An arginine on one of the target's helices stands out at this site, offering both a positive charge to pair with and a long side chain to lie against. The target is an ACB domain-containing protein from a viral metagenome, possibly just one domain of it, and the binder is a 64-residue minibinder.

Target sequence: MELNLEQQFQDYVALIKTKDPLPSDSDLLILYGLYKQSTQGDCNTPQPWSIQLAARARWDAWYKNYGMDRNVAMEKYIEKVNELMDEQNGGQ

Starting binder: MSKEEIFEKYRKRAQKIVKRVLARARRASSSGSSASAITAAIIYLDILFDMMANELQLELKKLQ

This is the structural model for those sequences.
Amino acid sequence: MELNLEQQFQDYVALIKTKDPLPSDSDLLILYGLYKQSTQGDCNTPQPWSIQLAARARWDAWYKNYGMDRNVAMEKYIEKVNELMDEQNGGQ
Amino acid sequence: MSKEEIFEKYRKRAQKIVKRVLARARRASSSGSSASAITAAIIYLDILFDMMANELQLELKKLQ
């Protein structure tokens, strides 16, 4: 069976939604940034003002991955989801 | 899957996520500041909904 990275990435986007308990705030932002880099590439919007708490957090998470190749971002997203799901199942 | 079925799928996901995030926020409020817990919950939901909106857009594009 041949799996392409894009399909695997989308499968993992769906998989993380089954995680219980929900990801931590910091883990959610890591996933967000990798998701945006994977689907839209480098951050191309202006940084929101710091008083816009949620928008700024989203932007900062996306910008953190600036310059990262889209395929690398997908691989890192998949890796992060695996890590989080292993924690749910008792991990190591 | 039809456009309407996709919207209903995302509506159900949103309802479930709101309930889970609010339940987490209630537990945090009982052990700390209520204002802090609510603010954190709002930010969490904002991030989730932005991702879900992008996912919804991608699914709608596949229909054409």

All structures and binding outcomes here come from computation, and none has been measured.

That arginine, target R58, starts out paired with D46 and D50 on the binder's second helix. The same helix lays I47, L48 and M51 across target L28, L29, Y32 and Y35. From the first helix, binder R20 and R24 reach the target's loop around P23 and the nearby acids D20 and D25. Each mutant is made from, and compared with, the best design so far, called the parent sequence. Edits always refer to binder positions.

## Mutant 1: I17→F + V21→I

Both edits enlarge side chains on the first helix, where I17 has no lasting target contact and V21 only grazes target L22. Predicted binding is reduced. The mutant cannot be placed reliably on the target, so its contacts are unknown. Crowding is possible, but either edit could be responsible.

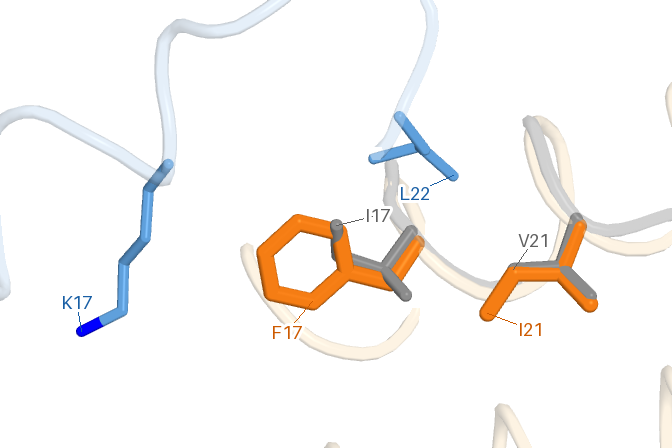
I17→F + V21→I near target K17 and L22, with old side chains in gray, new ones in orange and target residues in blue. Only one of the repeated predictions is pictured each time, with dashes for its possible hydrogen bonds; the text goes by what most predictions agree on, which may be fewer bonds.

## Mutant 2: D46→E + D50→W

Both aspartates form salt bridges with target R58. Binder D46 also rests against target A54, and D50 hydrogen-bonds to target Y32. Predicted binding is greatly reduced, and no dependable binding mode emerges. Tryptophan replaces a charge with a bulky ring, while glutamate moves its charge outward, so either may spoil the fit around the arginine.

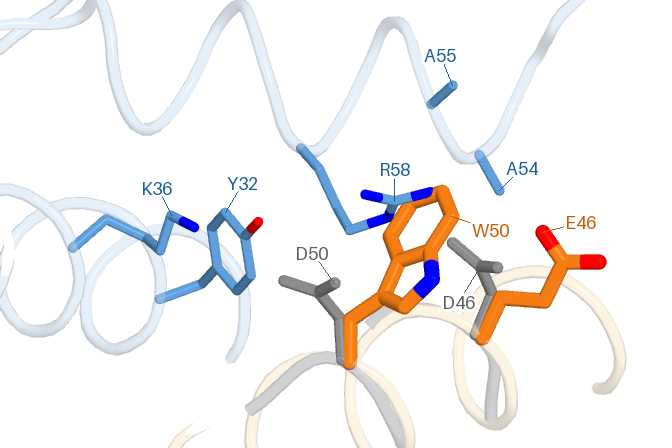
D46→E + D50→W laid onto the parent sequence's pose, with target Y32, K36, A54 and R58.

## Mutant 3: V21→I + L58→V

Binder V21 brushes target L22, and binder L58, on the second helix, lightly touches target Y35 and T39. The pair sharply reduces predicted binding and leaves the binder's placement uncertain. Such faint contacts do not explain the loss, though valine's low helix propensity might contribute.

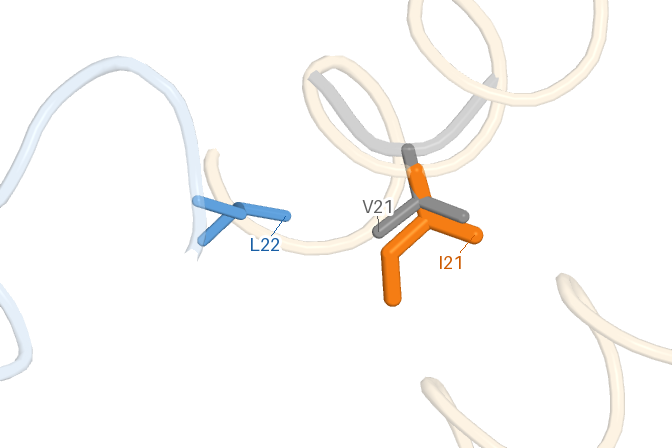
V21→I beside target L22.

## Mutant 4: R13→K + I17→V

On the first helix, R13 lies against target K17, while I17 has no steady partner on the target. Here predicted binding is reduced, with no trustworthy geometry to inspect. Both edits preserve chemical character but shorten the side chain, which may cost some packing.

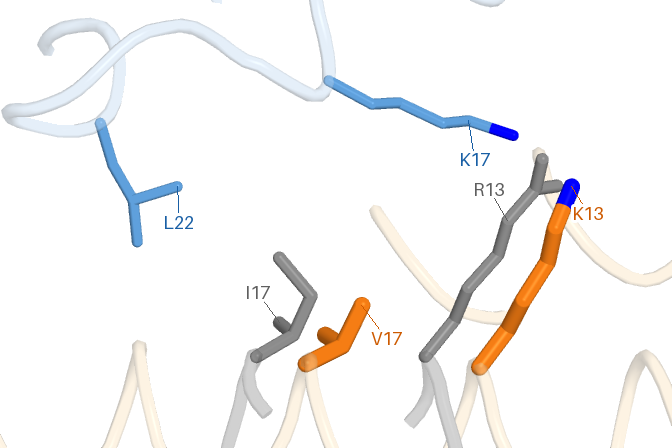
R13→K + I17→V with target K17 and L22.

## Mutant 5: A40→K

A40, on the second helix, just reaches target D25. Predicted binding is improved, and K40 enters the parent sequence. The lysine also makes only glancing contact with that aspartate. No salt bridge appears, but longer-range attraction between the opposite charges is a plausible reason for the gain.

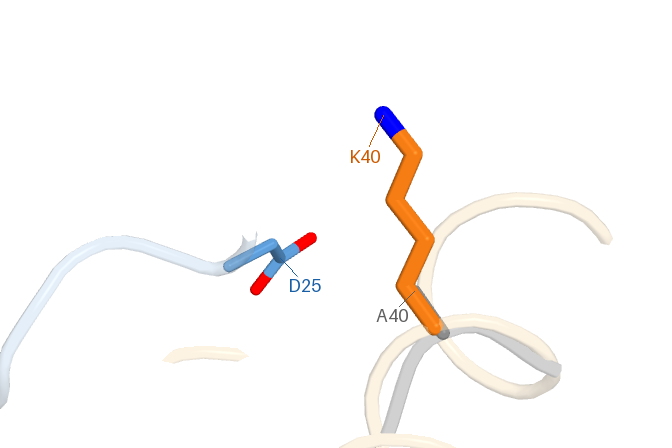
A40→K next to target D25.

## Mutant 6: R20→T + N54→R

Binder R20 hydrogen-bonds to the backbone of target K19, pairs with target D20 and leans on target L22. Binder N54 sits against target Y35. The result is a large reduction in predicted binding, without a well-defined complex. Threonine has neither the reach nor the charge to hold the loop as arginine does, although the larger side chain at position 54 could also be at fault.

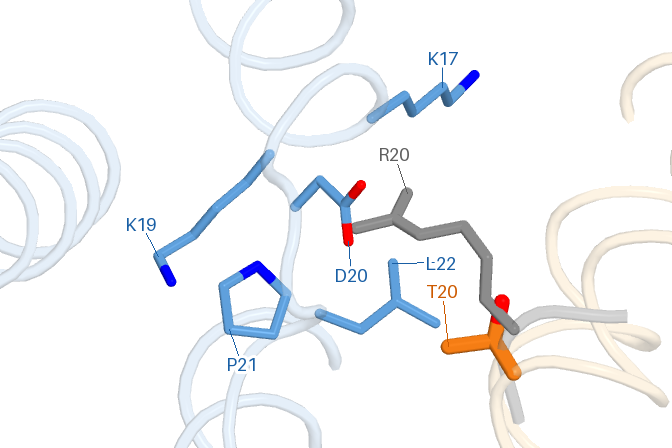
R20→T with target K17, K19, D20, P21 and L22.

## Mutant 7: M52→L

M52, on the second helix, rests against target K17. This edit alone strongly reduces predicted binding, and the binder's position becomes unclear. Leucine is hydrophobic too, but shorter and branched, so the position probably depends on methionine's reach or flexibility, whether against the target or within the binder.

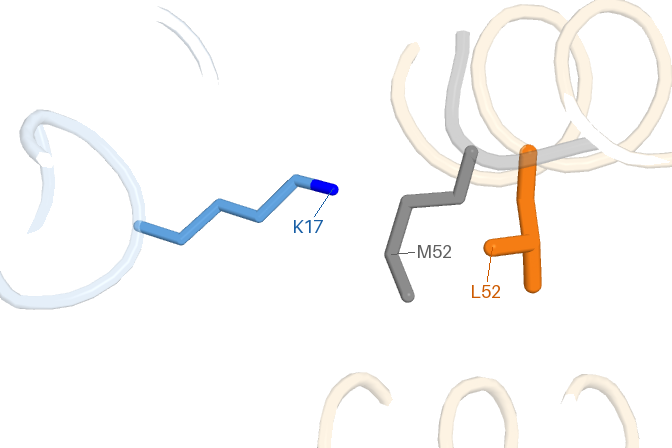
M52→L beside target K17.

## Mutant 8: I47→A + N54→S

Binder I47 sits mid-interface among target L28, L29, Y32 and R58, and N54 contacts target Y35. With the smaller side chains, predicted binding is improved, and both edits are kept.

A47 retains contact with target Y32 and R58 but leaves the leucines, while S54 still meets target Y35. Elsewhere, binder D46 settles against target R58 and D50 gains a salt bridge to target K36, though E55 loses a backbone hydrogen bond with target Y35. Less bulk may let the helix seat more favorably, but neither edit can be credited alone.

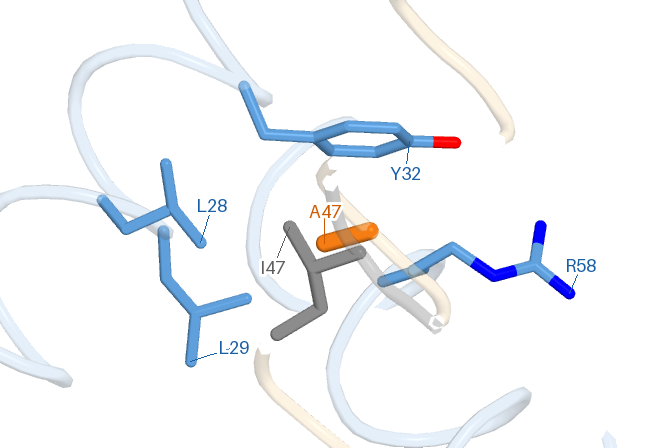
I47→A among target L28, L29, Y32 and R58.

## Mutant 9: D46→S

Binder D46 now lies against target A54 and R58 and forms a salt bridge with the latter. Serine improves predicted binding and is carried forward. S46 touches the arginine and hydrogen-bonds to it, while binder E55 loses its packing against target Y35. The salt bridge thus seems dispensable, perhaps because a small hydroxyl side chain engages the arginine at a lower cost in shed water.

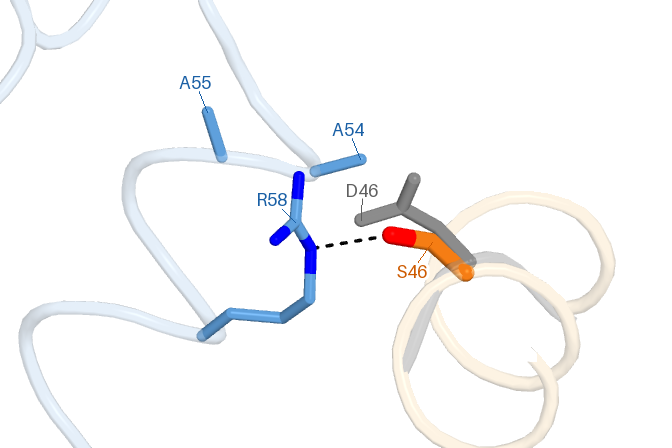
D46→S with target A54, A55 and R58.

## Mutant 10: S46→Y

In the parent sequence, S46 is hydrogen-bonded to target R58 and tucked against it. Predicted binding is greatly reduced, and the mutant has no reliable docked arrangement. Tyrosine keeps a hydroxyl but carries it at the end of a large ring. Since aspartate fits here and serine does better, limited space is the likely explanation.

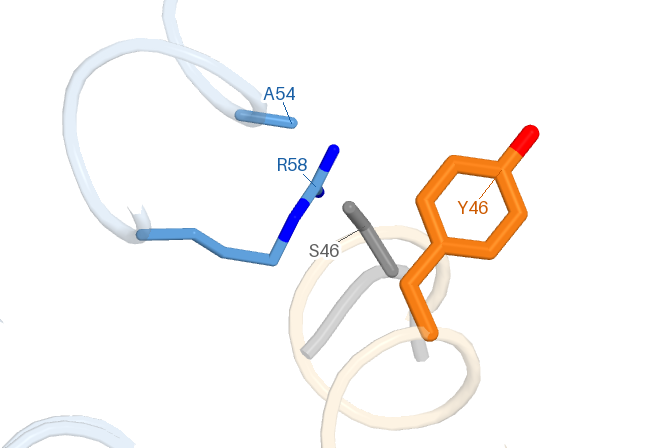
S46→Y near target A54 and R58.

## Mutant 11: V18→T + L48→M

V18, on the first helix, makes no persistent target contact, while L48, on the second, meets target L28. Together the edits improve predicted binding, and both join the parent sequence. T18 stays clear of the target and M48 meets the same leucine, so the contacts do not explain the gain. Methionine may mold to that surface better, or threonine may adjust the binder's own packing.

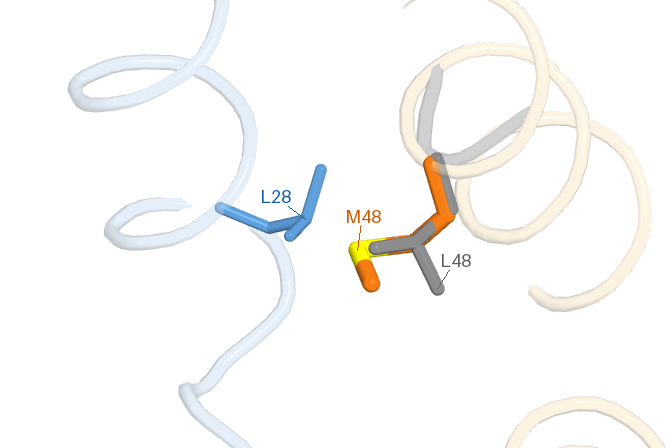
L48→M beside target L28.

## Mutant 12: V21→T + L58→F

Binder V21 skims target L22, and binder L58 now rests on target Q10. Predicted binding is reduced, although T21 and F58 keep those same partners. Threonine resembles valine in shape but swaps a methyl for a hydroxyl, which may be unwelcome near a leucine. This mutant alone cannot separate the two edits.

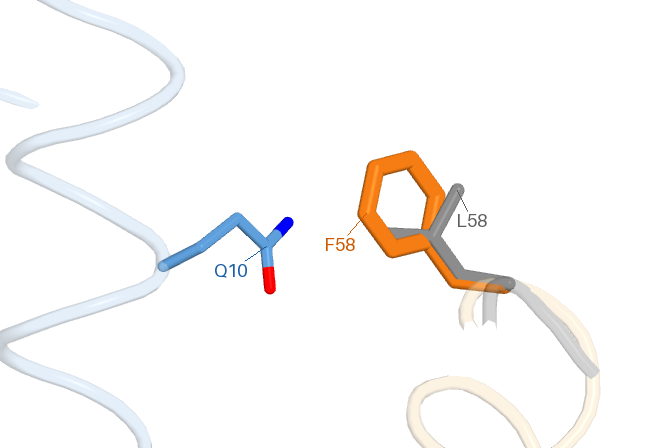
L58→F beside target Q10.

## Mutant 13: L22→M + L58→F

The binder's own L22, on the first helix, has no regular contact with the target, and its L58 touches target Q10. Predicted binding is essentially unchanged, so the parent sequence stays. M22 remains off the interface and F58 stays on the glutamine. Binder I17 gains contact with target L22, to no evident benefit.

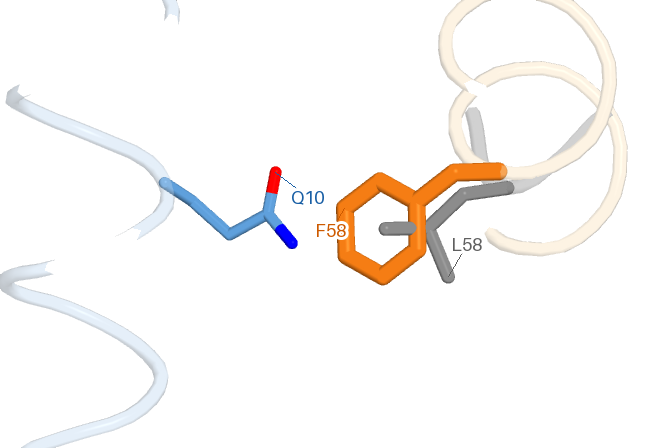
L58→F with target Q10.

## Mutant 14: L58→F

The leucine lying against target Q10 is now replaced on its own. This leaves predicted binding about the same, and the edit is not kept. F58 meets the same glutamine, and binder R13 gains packing against target K17. Because phenylalanine is neutral by itself, the loss in mutant 12 points to V21→T.

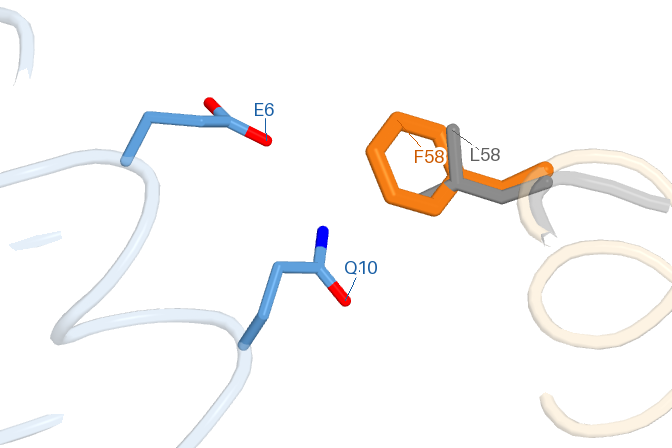
L58→F with target E6 and Q10.

## Mutant 15: S2→T + V21→T

S2 sits in the binder's N-terminal loop without a stable target contact, and V21 is at the fringe of target L22. The outcome is reduced predicted binding, with contacts at both positions as before. Taken with mutants 12 and 14, this suggests that position 21 prefers nonpolar valine to threonine, though S2→T is not tested alone.

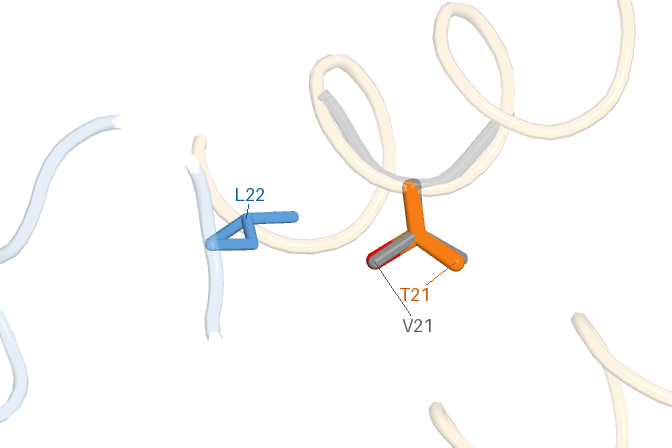
V21→T beside target L22.

## Mutant 16: R13→L + T39→K

In the parent sequence, R13 only brushes target K17, and T39, on the second helix, only brushes target L53. Predicted binding is improved, and both edits are adopted. L13 and K39 each make fuller contact with the same partner. Leucine may relieve repulsion between positive charges while covering the target lysine's hydrocarbon stem, and K39 has a longer stem to lay against the target leucine. Either or both could supply the gain.

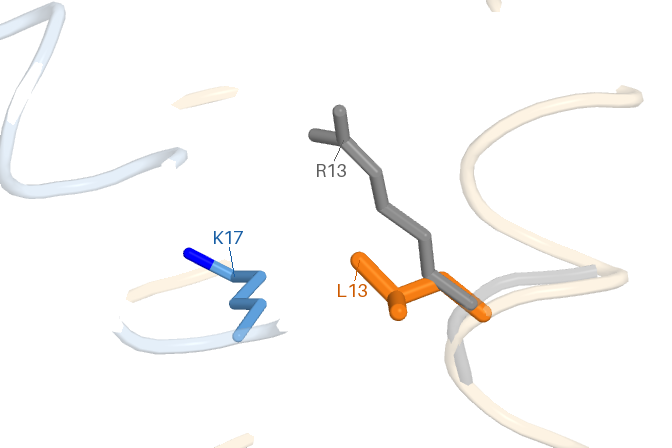
R13→L beside target K17.

## Mutant 17: R24→Y + D50→Q

Binder R24 hydrogen-bonds to the backbone of target P23 and pairs with target D25. Binder D50 lies against target Y32, hydrogen-bonds to it and forms a salt bridge with target K36. Predicted binding is heavily reduced.

Y24 has no lasting hold on the target, and Q50 merely rests against target R58. New packing by binder Y44 on target L22 and S24, and by binder S46 on target R58, does not compensate. The lost salt bridges and hydrogen bonds are the likely cause, in unknown shares.

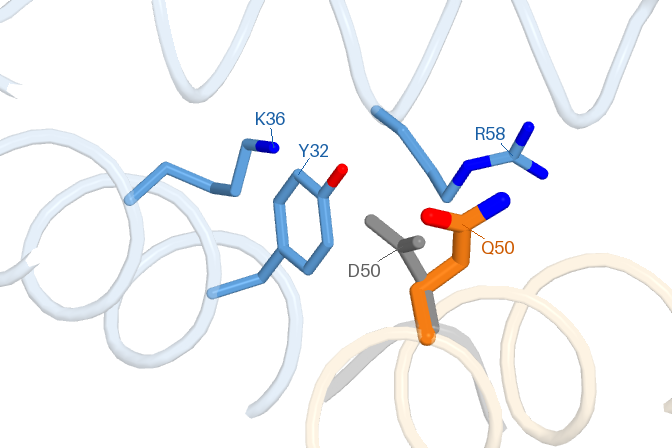
D50→Q with target Y32, K36 and R58.

## The resulting design and what the target favors

The best design overall is mutant 16, whose predicted binding is greatly improved over the start and whose interface is modelled with confidence. It carries R13→L + V18→T + T39→K + A40→K + D46→S + I47→A + L48→M + N54→S.

Final binder: MSKEEIFEKYRKLAQKITKRVLARARRASSSGSSASAIKKAIIYLSAMFDMMASELQLELKKLQ

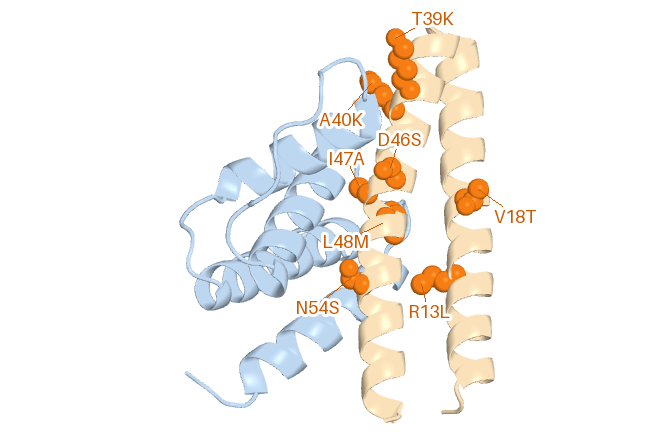
The whole final complex, with the target in pale blue, the binder in pale orange and side chains that differ from the start as orange spheres.

The predictions favor a binder whose charges complement the target's. Binder R20 and R24 hold the loop backbone and pair with target D20 and D25, and binder K40 lies against the latter. Binder D50 links target Y32 and K36, while E55 pairs with target K17. Every mutant replacing R20, R24 or D50 fares much worse, although each carries a second edit.

Facing target R58, the predictions favor small side chains: serine at 46 and alanine at 47, the latter tested only alongside serine at 54. Nonpolar packing surrounds them, with binder M48 on target L28, binder L13 and M52 on target K17, and the stem of binder K39 on target L53. Binder I43, Y44 and M51 extend this surface over target L29, L28 and Y32, respectively, but are never varied.

The clearest things to avoid are a large ring at binder position 46 and leucine in place of M52. Binder I17 and V21 also seem best left alone: they hardly touch the target, yet every mutant that changes either has reduced predicted binding.